Mutating a minibinder against a CENP-V/GFA domain protein

An exposed strand edge poses an awkward chemical problem. Its backbone can already hydrogen bond with water, so a binder must replace that water while accommodating the side chains nearby. On our target, a CENP-V/GFA domain-containing protein from Rhodobacterales, those side chains include hydrophobic groups, an arginine and acidic residues in the surrounding loops.

The target sequence is: MMRDGPFHGRCLCGAVRVTAARLDDEISACHCDLCTRWGGGVQMGIEAPADGLSIDGPVKVHRSSRLAERGWCDTCGSAVFFRYVEDRDTGYLELSPGLFDNAGGARLTRVVYADRRPHGYWLEGEDVARIGRKSYEADNPHLSQETTP

The starting minibinder, 66 residues long, is: QSSTTPIIHFYEIDGKEYLVEVYKDDRKIELYVYSNSRKLLKKLNAPLDVDVSDIDTVKKFIKENL

A model of the two together, with the target as the first chain:
């Protein structure tokens, strides 16, 4: 459920500050190869509508694939956002839950690319949907080229 | 003197998403309006009395001047 804000978040060092006009109450986690490498084992995100989102401070950005870019604090390295850029005007960014105290009050509800999970650990939560690559890309066909090794 | 990193704002105007870099100091407000894919569409100079934290004011200004 999308919640009305404002919601205020910051990176580890405080140099990057984020204000979201609205923020989802759900966390998605991703085990695809890009997310595992960038996120340090898994990438988690809370969706925020692009409209009314502001980011203040030294954010460095990397075009991490054909479809997407990722941003982080240039000072401390904290992950800040993921967003689609090419051919996809999705209306939202994914913000790192750790930007917000108590992960913004959001709950883990979904793990995608769950069949790509590193064998040595897994995420737990109450009533978490676990979606493998094949099923997820059937519902999101634009991603099939993005995540193929 | 300020050496400024812009504040990055995202707006949806008439169904399209924009990334806007806002540079503000005592003498200027500059808005660099980009497409979702970071293509520069226009540079705007706003009056100093524009409240850049007011989402509706900024969206109206961009819409009228884009």
């Amino acid at each position: 459920m999308m919640r009305d804000g404002p919601f205020h978040g910051r990176c580890l060092c405080g140099a990057v500050r984020v204000t979201a006009a609205r923020l989802d109450d759900e966390i998605s986690a991703c085990h695809c190869d890009l997310c595992t490498r960038w996120g340090g084992g898994v990438q988690m995100g809370i969706e925020a509508p692009a409209d009314g989102l502001s980011i203040d401070g030294p954010v460095k950005v990397h075009r991490s694939s054909r479809l997407a870019e990722r941003g982080w604090c240039d000072t401390c390295g904290s992950a800040v956002f993921f967003r689609y850029v090419e051919d996809r005007d999705t209306g939202y960014l994914e913000l790192s839950p750790g930007l917000f105290d108590n992960a913004g009050g959001a709950r883990l509800t979904r793990v995608v690319y769950a069949d790509r999970r590193p064998h040595g650990y897994w995420l737990e939560g109450e009533d978490v949907a676990r979606i493998g690559r094949k099923s997820y890309e059937a519902d999101n066909p634009h991603l099939s080229q993005e995540t193929t090794p | 003197q300020s050496s400024t990193t812009p504040i990055i704002h995202f707006y949806e105007i008439d169904g399209k998403e924009y990334l806007v870099e806002v540079y503000k100091d005592d003498r200027k407000i500059e808005l660099y309006v980009y497409s979702n894919s970071r293509k520069l569409l226009k540079k705007l100079n706003a009056p100093l009395d524009v409240d850049v934290s007011d989402i509706d004011t900024v969206k109206k200004f961009i819409k009228e001047n884009l």

Every structure here is predicted, and every verdict on binding is computed from those structures rather than measured.

In the starting design, the binder's first strand pairs with the target's strand from Gly52 to Ile55. The binder's second strand, a loop carrying Asn36 and Arg38, and a helix supply further contacts. Each step mutates the best design so far, called the reference, and is judged against it. Mutations are always in the binder, and target residues are identified as such, which matters because both chains begin with an Ile55.

In step 1, introducing Phe10 to Met together with Tyr11 to Phe is predicted to lower binding to the target. Both positions lie in the first strand. Phe10 nestles against target Ala50, Leu53, Ile55, Arg83 and Leu93 while its backbone pairs with target Gly52 and Leu53, whereas Tyr11 only grazes target Ala50 and Asp51. The variant cannot be placed reliably on the target. Trading a well-packed ring for a flexible chain seems the likelier cause, but the pair does not isolate it.

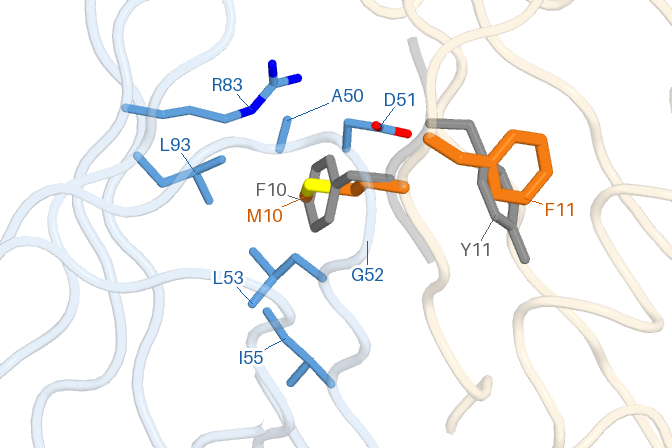
Phe10 to Met and Tyr11 to Phe, with old side chains in gray, new ones in orange, and target residues including Ala50, Leu53, Ile55 and Leu93 in blue. Only one of the repeated predictions is pictured each time, with dashes for its possible hydrogen bonds; a bond that most other predictions lack is treated as absent in the text.

Step 2 is Asn36 to Tyr: a worse binder, by prediction. From its loop, Asn36 hydrogen bonds with target Arg83 and with the backbone of target Tyr84, Val85 and Arg88. A small amide can both donate and accept hydrogen bonds close to a main chain, and a bulky phenol probably cannot reproduce that geometry. No convincing bound arrangement emerges with tyrosine, and Asn36 stays.

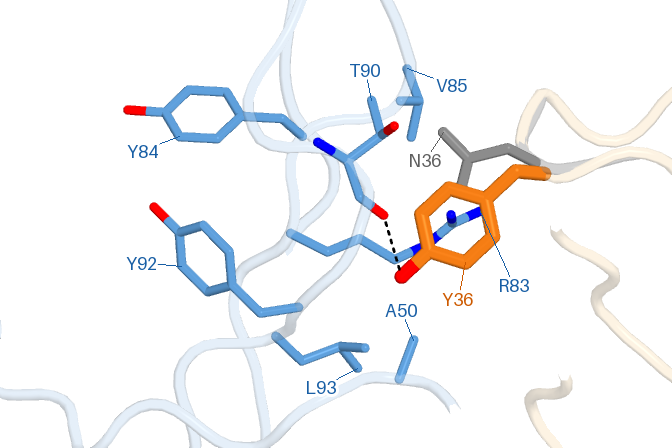
Asn36 to Tyr, beside target residues including Arg83, Tyr84 and Val85.

For step 3, our model suggests that Phe10 to His greatly hinders recognition of the target. This time the residue at the hydrophobic patch changes alone, and the binder's position becomes uncertain. Histidine keeps a flat ring but is smaller and more polar. The likely lesson is that target Leu53, Ile55 and Leu93 offer little compensation for removing its nitrogens from water.

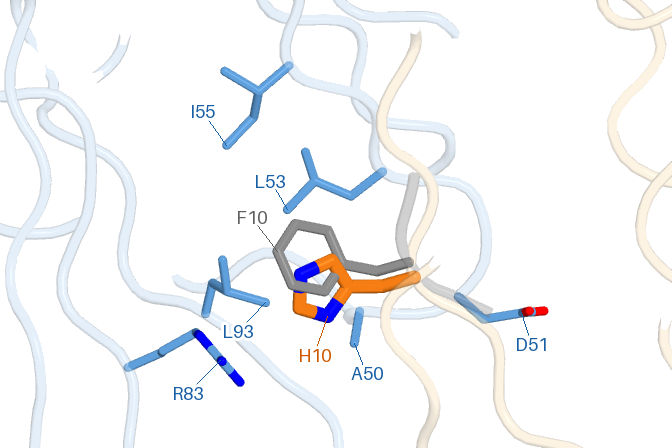
Phe10 to His, laid onto the earlier design's pose, with target Ala50, Leu53, Ile55, Arg83 and Leu93.

In the Leu19 to Phe variant of step 4, predicted recognition of the target is far poorer. Leu19, in the second strand, only brushes target Arg83, yet the variant yields no dependable complex. A larger ring might crowd its neighbors, but the contacts do not explain so large a loss.

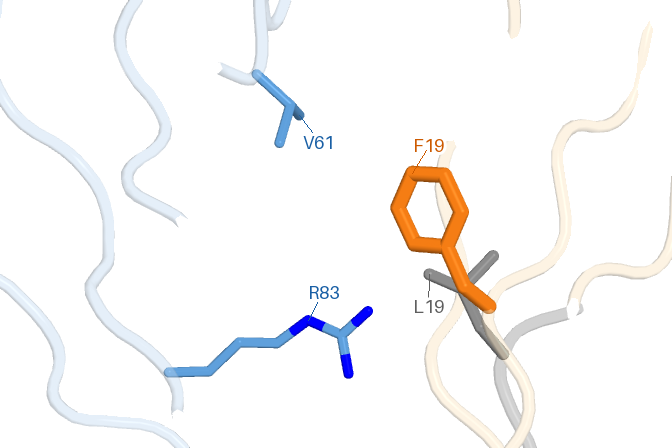
Leu19 to Phe, with target Val61 and Arg83.

Introducing Thr5 to Ile and Lys59 to Glu in step 5 is expected to lower binding sharply. Thr5, in the loop before the first strand, makes only glancing contact with target Gly57. Lys59, on the helix, forms a salt bridge with target Asp51. Reversing that charge could turn attraction into repulsion, although the variant has no trustworthy placement and neither mutation can take the blame alone.

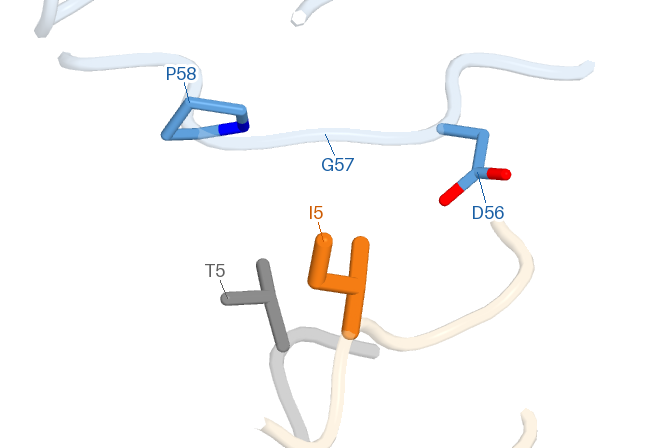
Thr5 to Ile, laid onto the earlier design's pose, with target Asp56, Gly57 and Pro58.

Step 6 is Glu12 to Asp: a far worse binder in the calculation. Glu12, in the first strand, rests against target Asp51 and hydrogen bonds to it through its own backbone. Aspartate carries the same charge on a shorter tether, so it may be less able to swing away from the target's carboxylate. The modelled complex is too uncertain to confirm this, and the starting design remains the reference.

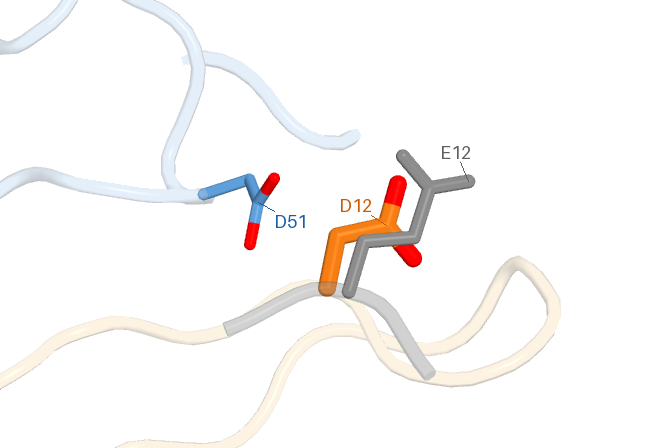
Glu12 to Asp, next to target Asp51.

At step 7, our model suggests that Thr5 to Tyr enhances recognition of the target. Where threonine hardly reaches target Gly57, tyrosine lies against target Gly57, Pro58 and Asp74 and hydrogen bonds to that aspartate. Aromatic rings often sit well on proline and glycine, and this one appears long enough to deliver its hydroxyl to the carboxylate beyond. The Tyr5 design becomes the reference.

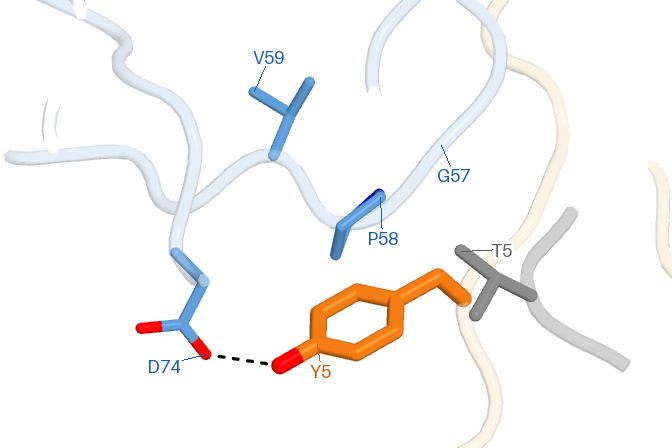
Thr5 to Tyr, with target Gly57, Pro58, Val59 and Asp74.

In the Tyr5 to Ile variant of step 8, computed recognition is much poorer. Isoleucine has neither a ring to lay on target Pro58 nor a hydroxyl for target Asp74, and the binder finds no well-defined position. Hydrophobicity alone seems insufficient here, so Tyr5 is kept.

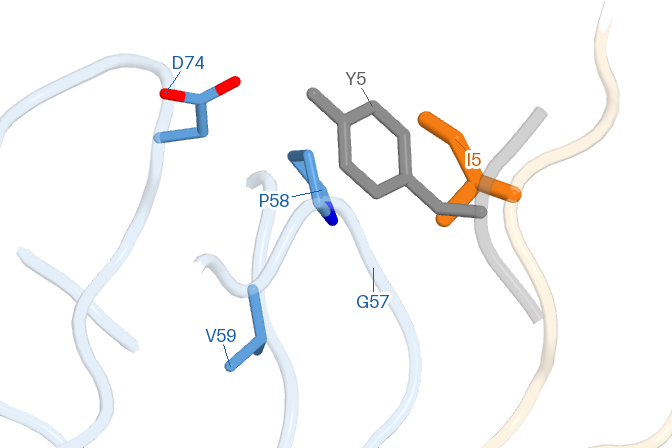
Tyr5 to Ile, with target Gly57, Pro58, Val59 and Asp74.

Introducing Ile8 to Ala and Arg38 to Leu in step 9 is predicted to lower binding greatly. Ile8 pairs backbone to backbone with target Ile55, while Arg38 forms a salt bridge with target Glu69 despite lying near the positive target Arg83. Alanine retains the backbone groups but favors strands less than isoleucine does, and leucine cannot form the salt bridge. Either change could explain why no credible complex results.

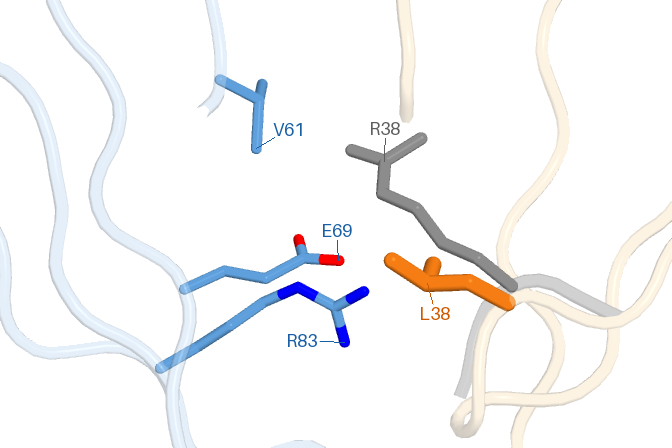
Arg38 to Leu, laid onto the earlier design's pose, with target Val61, Glu69 and Arg83.

Step 10 is Glu12 to Ile: a better binder, as modelled. The backbone hydrogen bond and the packing against target Asp51 both survive, but the close approach of negative charges disappears. Nearby, binder Glu17 gains contact with target Ala50. Relief of repulsion is a plausible explanation, perhaps helped by isoleucine's preference for strands. Ile12 joins Tyr5 in the reference.

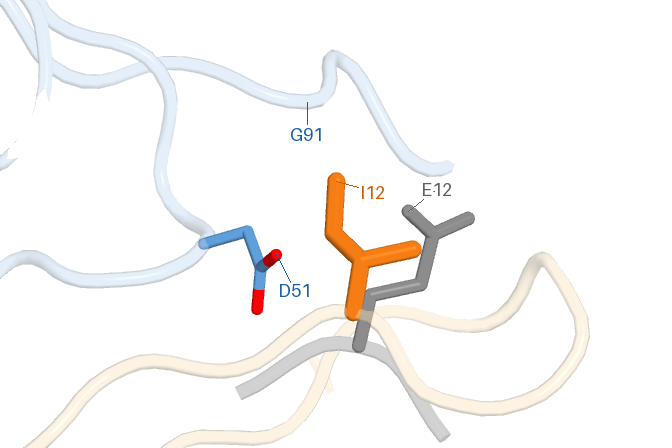
Glu12 to Ile, with target Asp51 and Gly91.

For step 11, our model suggests that His9 to Leu with Phe10 to Ile strongly hinders recognition. In the reference, His9 hydrogen bonds to target Ser54, which a leucine side chain cannot do. Isoleucine keeps position 10 hydrophobic but may not cover the patch as a broad ring does. The variant's placement is unreliable, and the two effects cannot be separated.

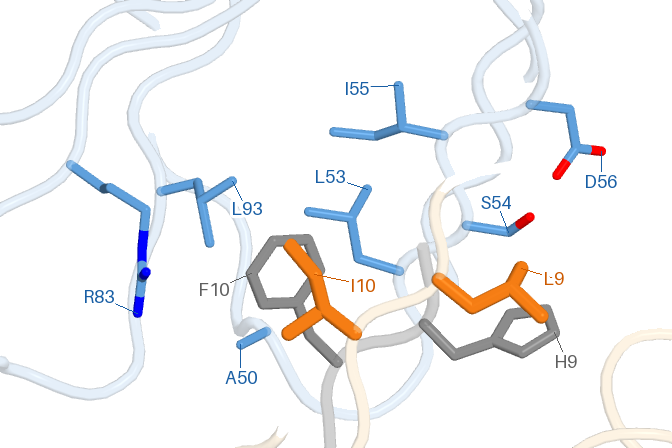
His9 to Leu and Phe10 to Ile, with target residues including Leu53, Ser54, Ile55 and Leu93.

In the Tyr5 to His variant of step 12, predicted recognition is poorer. Tyr5 in the current reference touches target Pro58, Val59 and Asp74 and hydrogen bonds to the last. Histidine settles instead on target Asp56, Gly57 and Pro58, bonding to the glycine's backbone, while binder Ile55 loses contact with target Ser54. The new bond apparently does not make up for tyrosine's reach to target Asp74, and Tyr5 stays.

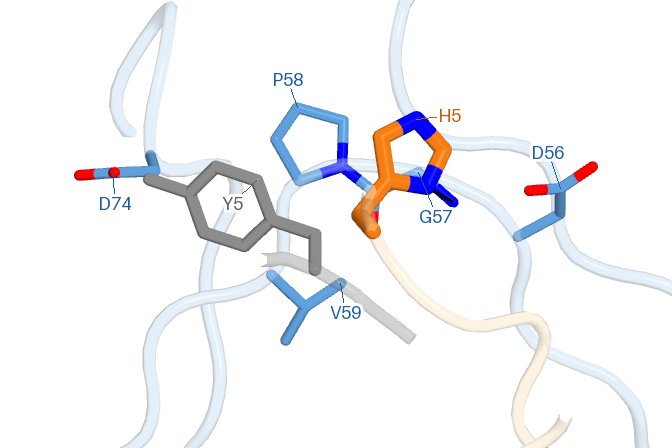
Tyr5 to His, with target Asp56, Gly57, Pro58, Val59 and Asp74.

Introducing Ile12 to Tyr in step 13 is expected to lower binding. Tyrosine keeps the contacts with target Asp51, extends to target Asp89, Thr90 and Gly91, and hydrogen bonds to the backbone of target Asp89. Its neighbors shift as well. Binder Glu17 gains a salt bridge with target Arg83 and a hydrogen bond with target Thr90 but leaves target Ala50, and binder Asn36 loses a hydrogen bond to target Arg83. The rearrangement may cost more than it returns, a reminder that added contacts need not improve a design.

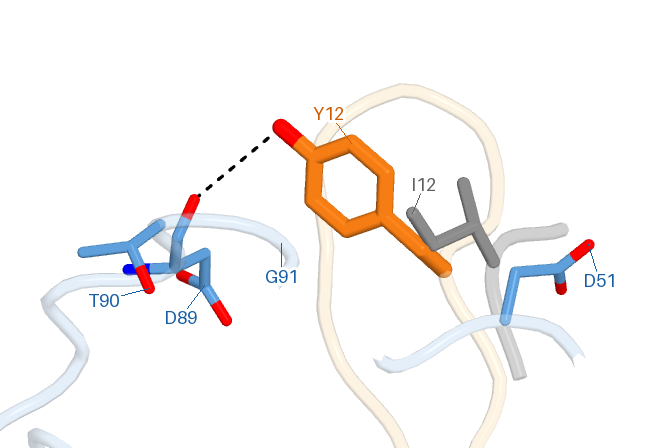
Ile12 to Tyr, with target Asp51, Asp89, Thr90 and Gly91.

Step 14 is Lys16 to Glu: a worse binder, by prediction. Lys16, in the second strand, only skims target Asp89, and glutamate makes no lasting target contact. Next door, however, Glu17 loses its backbone hydrogen bond to target Asp89 and its contact with target Ala50. Extra negative charge may push this segment away from the acidic loop, despite some new contacts at binder Asn36. The reference keeps Lys16.

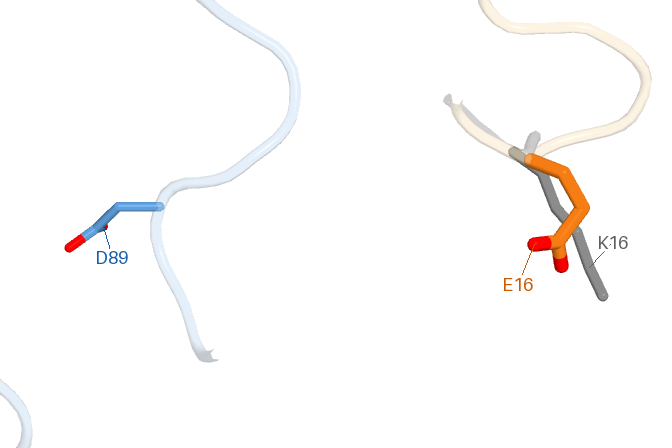
Lys16 to Glu, near target Asp89.

At step 15, our model suggests that Glu17 to Gln with Ile55 to Asn enhances recognition. Gln17 preserves glutamate's contacts with target Ala50, Asp89 and Gly91 without placing a negative charge beside that aspartate. On the helix, binder Ile55 leans on target Gly52, Leu53 and Ser54, whereas Asn55 still touches the glycine and hydrogen bonds to the leucine's backbone and to the serine. Binder Ile12 also gains contact with target Gly91, and Asn36 bonds to the backbone of target Tyr84. Both mutations make chemical sense, but neither is tested alone, and they enter the reference together.

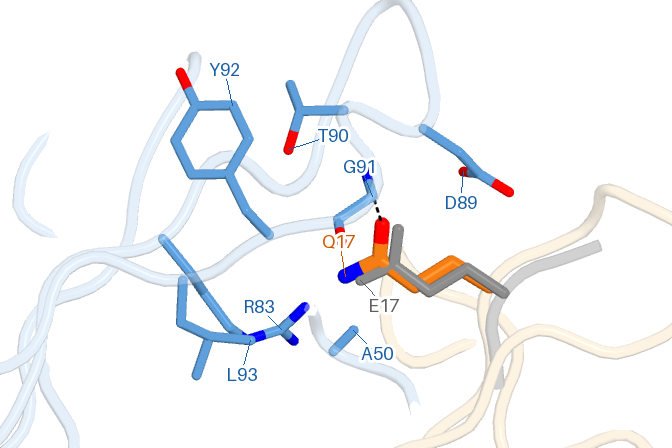
Glu17 to Gln, with target residues including Ala50, Arg83, Asp89 and Gly91.

In step 16's variant, Ile12 to Glu with Arg38 to Lys, computed recognition is far poorer. Glu12 again sets a negative charge beside target Asp51 and gives up isoleucine's contacts with target Ala50 and Gly91. Lys38 loses the salt bridge to target Glu69 yet stays near target Arg83, and binder Phe10 slips from target Ile55. Step 10 suggests that position 12 contributes, but the lysine's share is unknown. Neither mutation is kept.

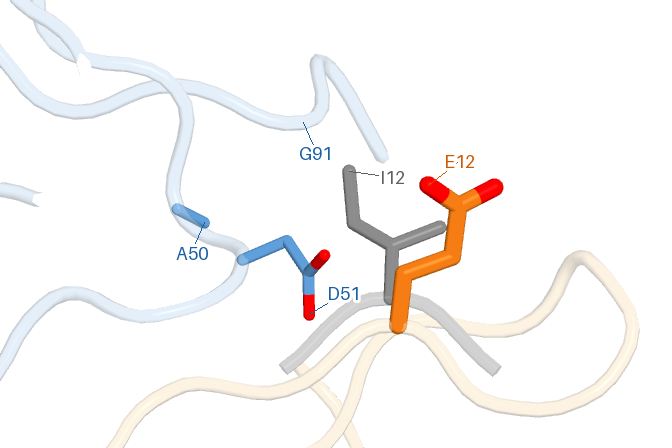
Ile12 to Glu, with target Ala50, Asp51 and Gly91.

The best design overall is the reference from step 15, carrying Thr5 to Tyr, Glu12 to Ile, Glu17 to Gln and Ile55 to Asn. It ranks far above the start in predicted binding, and its interface is modelled with confidence.

Its sequence is: QSSTYPIIHFYIIDGKQYLVEVYKDDRKIELYVYSNSRKLLKKLNAPLDVDVSDNDTVKKFIKENL

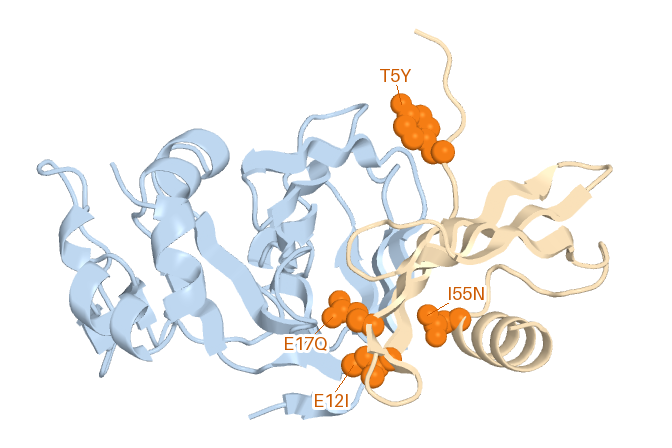
The whole final complex, with the target in pale blue, the binder in pale orange and side chains that differ from the start as orange spheres.

The predictions favor a binder that pairs with the target's strand through the backbone of positions 8 and 10, with phenylalanine at 10 covering the hydrophobic patch. They favor tyrosine at 5 to reach target Asp74, a compact nonpolar residue such as isoleucine at 12, and asparagine at 36 to bond with target Arg83 and the adjoining backbone. With less certainty, since these positions change only in pairs, they support His9, neutral amides at 17 and 55, Arg38 facing target Glu69, and Lys59 facing target Asp51.

They disfavor acidic side chains near target Asp51 and Asp89, large rings at binder positions 12, 19 and 36, and smaller substitutes for Tyr5 or Phe10. As modelled, this target wants its strand edge paired, its hydrophobic patch covered and its acidic loops spared further negative charge.